Researcher: The target is a CENP-V/GFA domain-containing protein: MPTSNSHSNFPLSGSAQDGWSKEDEATATCFCGAVQLAFPTQGPGLVNTFVCHCHDCRKITASMFASNFTVADTHLKHLRGQENLTKFSQANTIKTHNSMTNYFCSTCGTLLYRVSSGSPGYSILRIGTIDDFDLQETKLKPQVEQFVEGRVAWLEKLNLGVPQVEGRMATAEDIHG

The starting minibinder is: QLENLSKEEAKDLFYQLALEMKANPGEAGKTFKEMEELFEAMADRYGEPEAQRINFPAQAQFYADINGADAERRRQ

Modeller: All structures and binding changes here are computed rather than measured, reflecting how a structure prediction model judges each variant's interface.

Researcher: The first round pairs p.Met35Leu with p.Ala71Gly, in binder helices 2 and 3, where neither original residue steadily touches the target. Is binding enhanced?

Modeller: No, predicted binding is greatly diminished, and no reliable bound structure emerges. Glycine may weaken helix 3, but the two mutations' effects can't be separated.

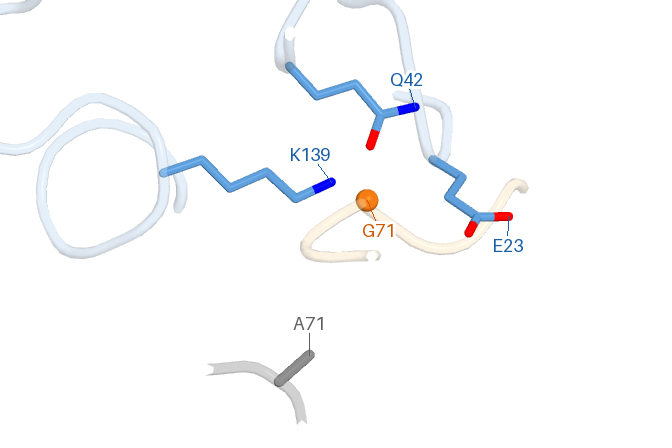
The p.Ala71Gly site, with the old side chain gray, the new residue orange, and target Glu23, Gln42 and Lys139 blue. Only one of the repeated predictions is pictured each time, with dashes for its possible hydrogen bonds; the description keeps to bonds found in a majority of the models.

Researcher: Binder Phe62, in helix 3, also lacks a steady target contact. Does p.Phe62Gly raise, lower or preserve binding?

Modeller: It lowers predicted binding sharply, leaving the binder's placement uncertain. The contacts don't explain this, though glycine's flexibility could destabilize the helix.

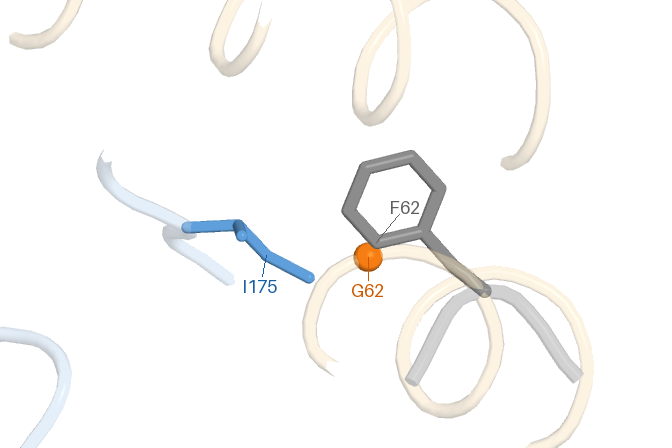
The p.Phe62Gly site with target Ile175.

Researcher: Does p.Phe62His, at the same position, make this a better binder?

Modeller: No, a far worse one in the prediction, again without a dependable complex. Keeping an aromatic ring isn't enough; histidine is more polar and may support this helix less well.

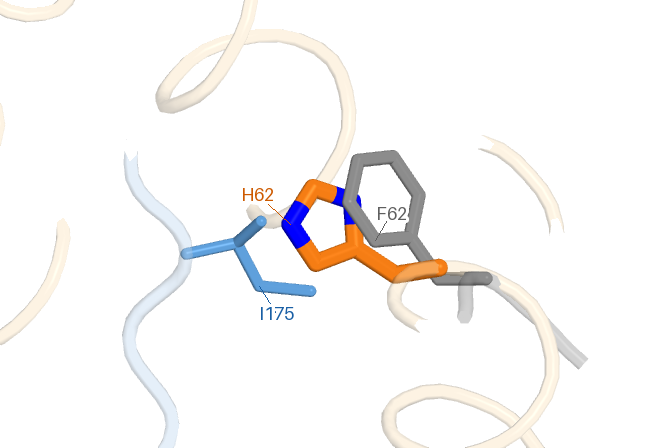
The p.Phe62His site with target Ile175.

Researcher: Phe56, in binder helix 3, rests against target Val47, Thr70 and Tyr122. Does p.Phe56Tyr improve binding, or is it a liability?

Modeller: Neither; it's predicted to be neutral, so the starting sequence remains the working design. Tyrosine meets the same residues, suggesting that the ring does the packing and the hydroxyl adds little.

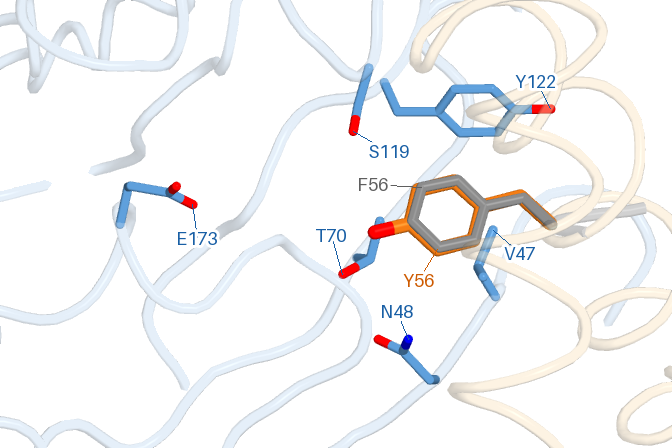
The p.Phe56Tyr site with target Val47, Thr70 and Tyr122 among its neighbors.

Researcher: Lys22, in binder helix 1, has no consistent partner on the target. Is binding enhanced by p.Lys22His?

Modeller: Yes, predicted binding is enhanced, and this becomes the working design. Histidine settles against target Pro163, whose ring probably suits a compact, flat neighbor better than a flexible, charged lysine.

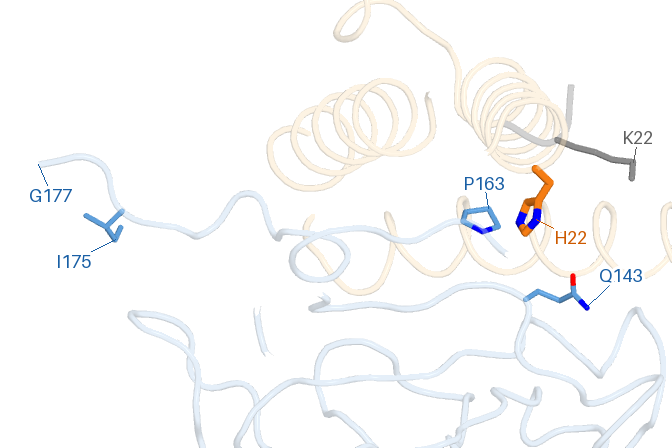
The p.Lys22His site with target Gln143, Pro163, Ile175 and Gly177.

Researcher: In this working design, binder Met35 touches target Met169, while Ala60 in binder helix 3 touches target Pro44 and Val47. Does p.Met35Ala with p.Ala60Leu raise, lower or preserve binding?

Modeller: The pair lowers predicted binding severely and yields no trustworthy complex. Lost methionine packing or crowding by leucine could be responsible; this round can't distinguish them.

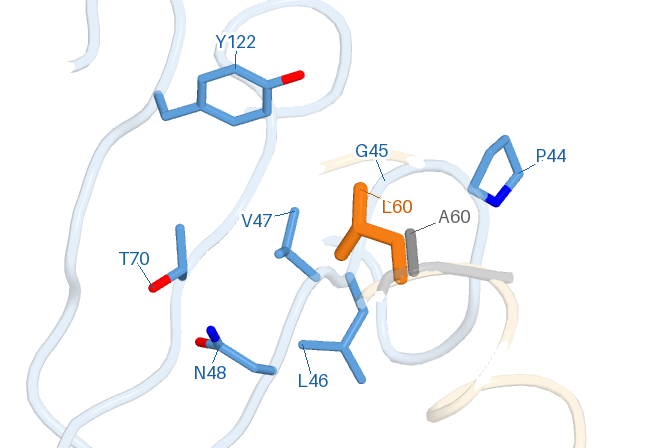
The p.Ala60Leu site with target residues including Pro44, Gly45, Leu46 and Val47.

Researcher: Gly29, in binder helix 2, makes no steady target contact. Does p.Gly29Gln make a better binder?

Modeller: Yes, it does in the prediction, and it joins the working design. Glutamine hydrogen-bonds to the backbone of target Glu166, although binder Phe39 loses contact with target Thr171. The amide probably helps by anchoring the helix to this target loop.

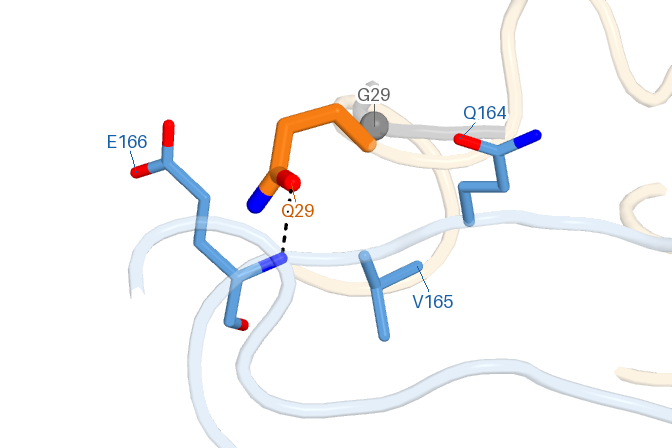
The p.Gly29Gln site with target Gln164, Val165 and Glu166.

Researcher: Asn67, in binder helix 3, has no persistent target contact. Does p.Asn67Leu improve binding, or is it a liability?

Modeller: It's a major predicted liability, with no well-defined binding position. The working design's contacts offer no explanation.

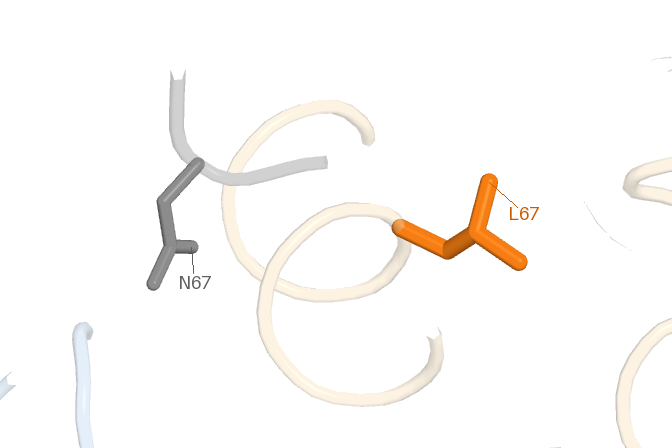
The p.Asn67Leu site, with no target residue close enough to draw.

Researcher: Phe32, in binder helix 2, lies against target Val165, Gly167, Arg168 and Met169. Is binding enhanced by combining p.Phe32Trp with p.Asn67Leu?

Modeller: No, computed binding is greatly diminished, and the complex is uncertain. Since p.Asn67Leu does comparable damage alone, this says little about tryptophan.

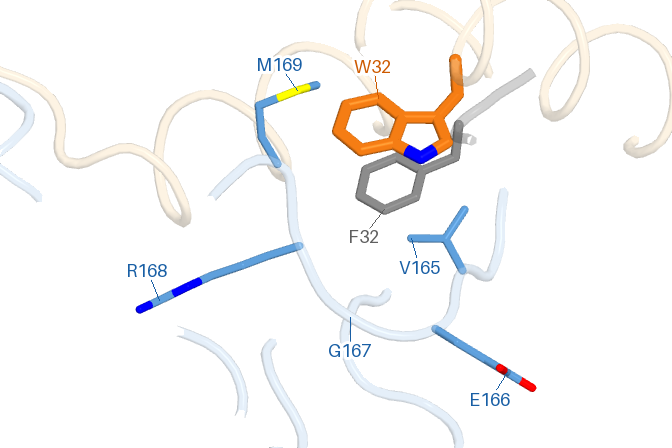
The p.Phe32Trp site with target Val165 through Met169.

Researcher: Binder Gln29 hydrogen-bonds to the backbone of target Glu166. Does p.Gln29Tyr raise, lower or preserve binding?

Modeller: It lowers predicted binding, so glutamine stays. Tyrosine only grazes target Val165, while binder Phe39 gains contact with target Ala170. Losing the hydrogen bond likely costs more than that packing returns.

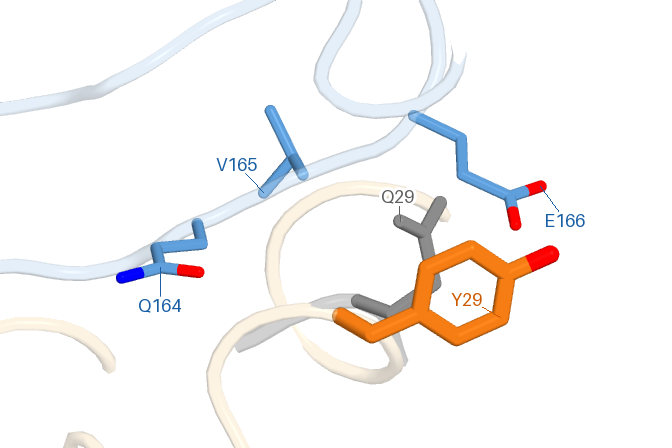
The p.Gln29Tyr site with target Gln164, Val165 and Glu166.

Researcher: Back to binder Phe32, lying along the target loop from Val165 to Met169. Does p.Phe32Trp alone make a better binder?

Modeller: No, predicted binding is about the same, and the working design keeps phenylalanine. On the target, tryptophan trades Gly167 for Gln146, retains the other packing partners and hydrogen-bonds to the Glu166 backbone. Binder His22 also reaches target Gln143. These new contacts apparently bring little net benefit.

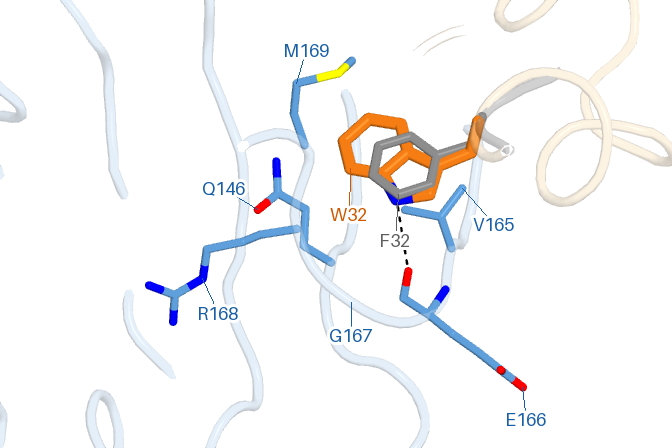
The p.Phe32Trp site with target Gln146 and Val165 through Met169.

Researcher: Binder Ala60 sits against target Pro44 and Val47. Does p.Ala60Leu by itself improve binding, or is it a liability?

Modeller: It's a severe liability in the prediction, and the binder can't be placed reliably. Leucine probably overfills a spot where the helix closely approaches the target. That alone could account for the earlier result alongside p.Met35Ala.

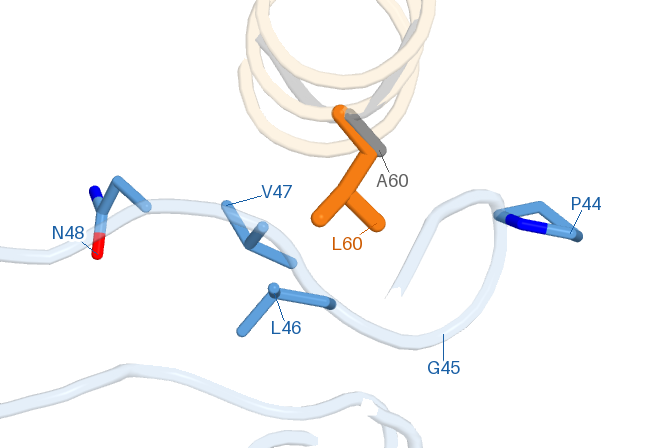
The p.Ala60Leu site with target Pro44 through Asn48.

Researcher: Met21, in binder helix 1, leans on target Pro163. Is binding enhanced by p.Met21Glu?

Modeller: No, modelled binding is greatly diminished. Glutamate still touches that proline, but the binder shifts on the target. A carboxylate likely pays a price for shedding water beside this nonpolar surface.

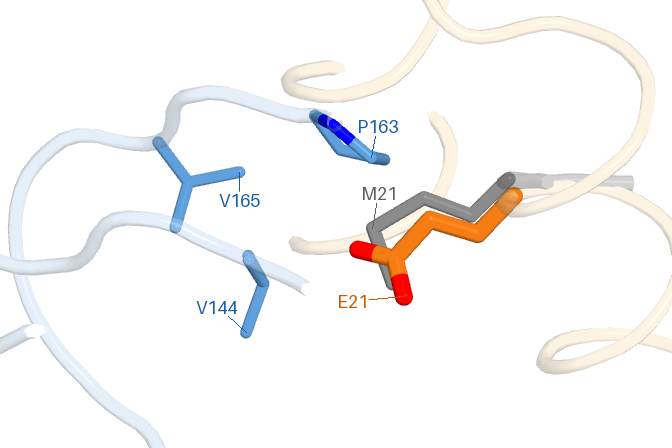
The p.Met21Glu site with target Val144, Pro163 and Val165.

Researcher: Binder Phe32 still covers target Val165, Gly167, Arg168 and Met169. Does p.Phe32Leu raise, lower or preserve binding?

Modeller: It lowers predicted binding drastically, with no convincing bound arrangement. Since tryptophan is tolerated, this loop seems to need a broad aromatic face, which the smaller leucine lacks.

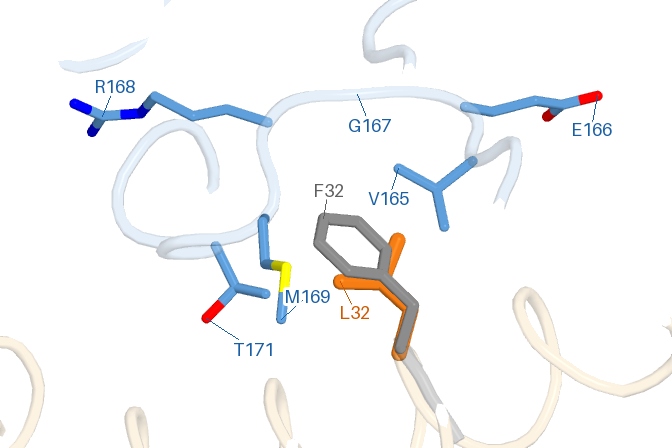
The p.Phe32Leu site with target Val165 through Met169 and Thr171.

Researcher: Binder Phe32 has those same loop contacts, and Tyr63, in binder helix 3, touches target Asn48 and Gln143. Does p.Phe32Trp with p.Tyr63Leu make a better binder?

Modeller: Yes, it's predicted to, and both enter the working design. Tryptophan again meets target Gln146, Val165, Arg168 and Met169 and bonds to the Glu166 backbone. Leucine nestles against target Leu46 and Asn48.

Binder Ala60 exchanges its packing against target Val47 for a hydrogen bond between their backbones. Binder Asn67 now touches target Lys139 and hydrogen-bonds to its backbone, while binder Gln52 loses its packing against target Ser119. The smaller, nonpolar leucine may let helix 3 seat better. Tryptophan alone is neutral, so leucine appears to matter, but whether it needs tryptophan is unknown.

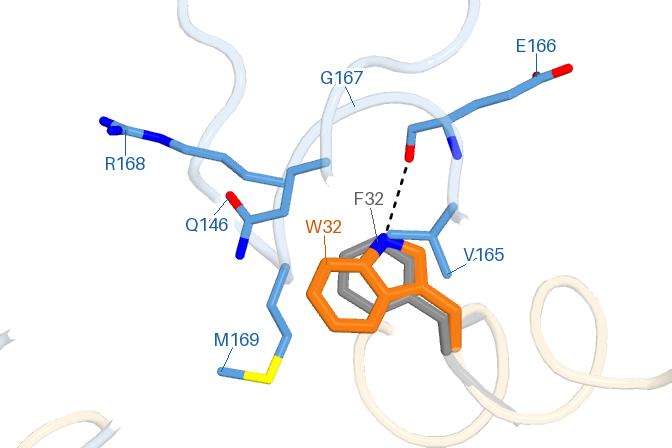
The p.Phe32Trp site with target Gln146 and Val165 through Met169.

Researcher: Binder Phe62 still has no steady target contact. Does p.Phe62Ala improve binding, or is it a liability?

Modeller: Neither; it's neutral in the prediction and isn't carried forward. Alanine makes no steady contact either. Binder Gln52 regains packing with target Ser119, while binder Ile66 and Asn67 lose theirs with target Gln143 and Lys139, respectively. Alanine favors helices more than glycine or histidine, which might explain the contrast, though those mutations belong to an earlier working design.

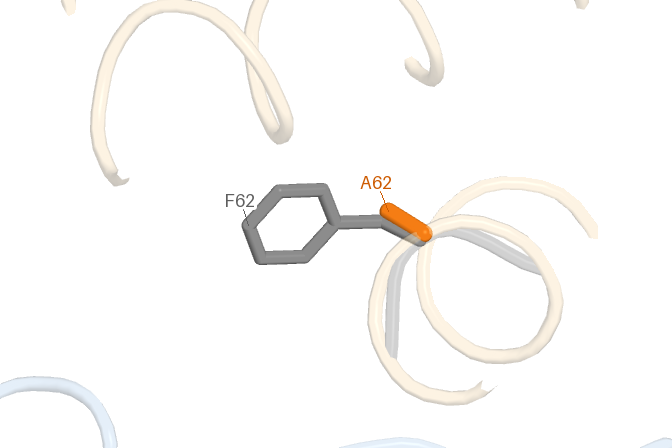
The p.Phe62Ala site, with no target residue close enough to draw.

Researcher: Which design is best overall?

Modeller: The one carrying p.Lys22His, p.Gly29Gln, p.Phe32Trp and p.Tyr63Leu. It has a confidently modelled interface and far better predicted binding than the start: QLENLSKEEAKDLFYQLALEMHANPGEAQKTWKEMEELFEAMADRYGEPEAQRINFPAQAQFLADINGADAERRRQ

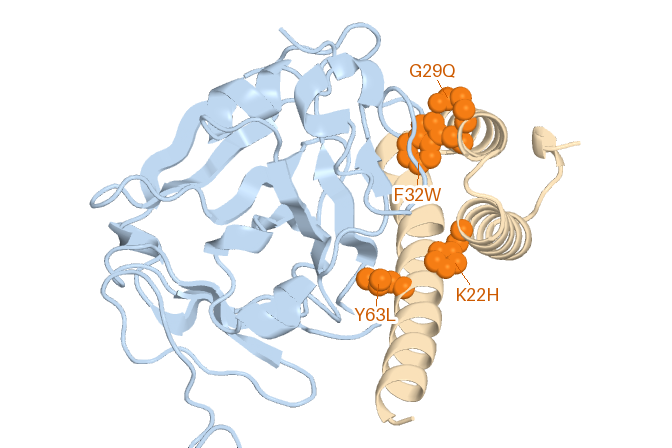
The final complex, with the target pale blue, the binder pale orange, and side chains that differ from the start as orange spheres.

Researcher: What does this target want from a binder?

Modeller: The predictions favor holding two regions. Along the target loop from Pro163 to Met169, they favor nonpolar methionine at binder position 21, a hydrogen-bonding glutamine at 29 and a large aromatic at 32. Binder Pro25 and Ala28 also cover target Pro163, and binder Met35, Glu36 and Phe39 gather around target Met169. Binder His22 helps when introduced, though it has no steady contact in the final complex.

Around target Pro44 to Asn48, they favor a binder helix 3 with phenylalanine or tyrosine at 56, small alanine at 60 and, at least alongside binder Trp32, leucine at 63. Polar residues flank this patch, with binder Glu48, Gln52 and Asn67 hydrogen-bonding to target Asn98, Ser119 and the Lys139 backbone, respectively.

In the binder, the predictions argue against a negative charge at 21, tyrosine at 29, leucine at 32 or 67, and extra bulk at 60. They also disfavor glycine or histidine at 62, so a position without steady target contacts isn't necessarily free to change.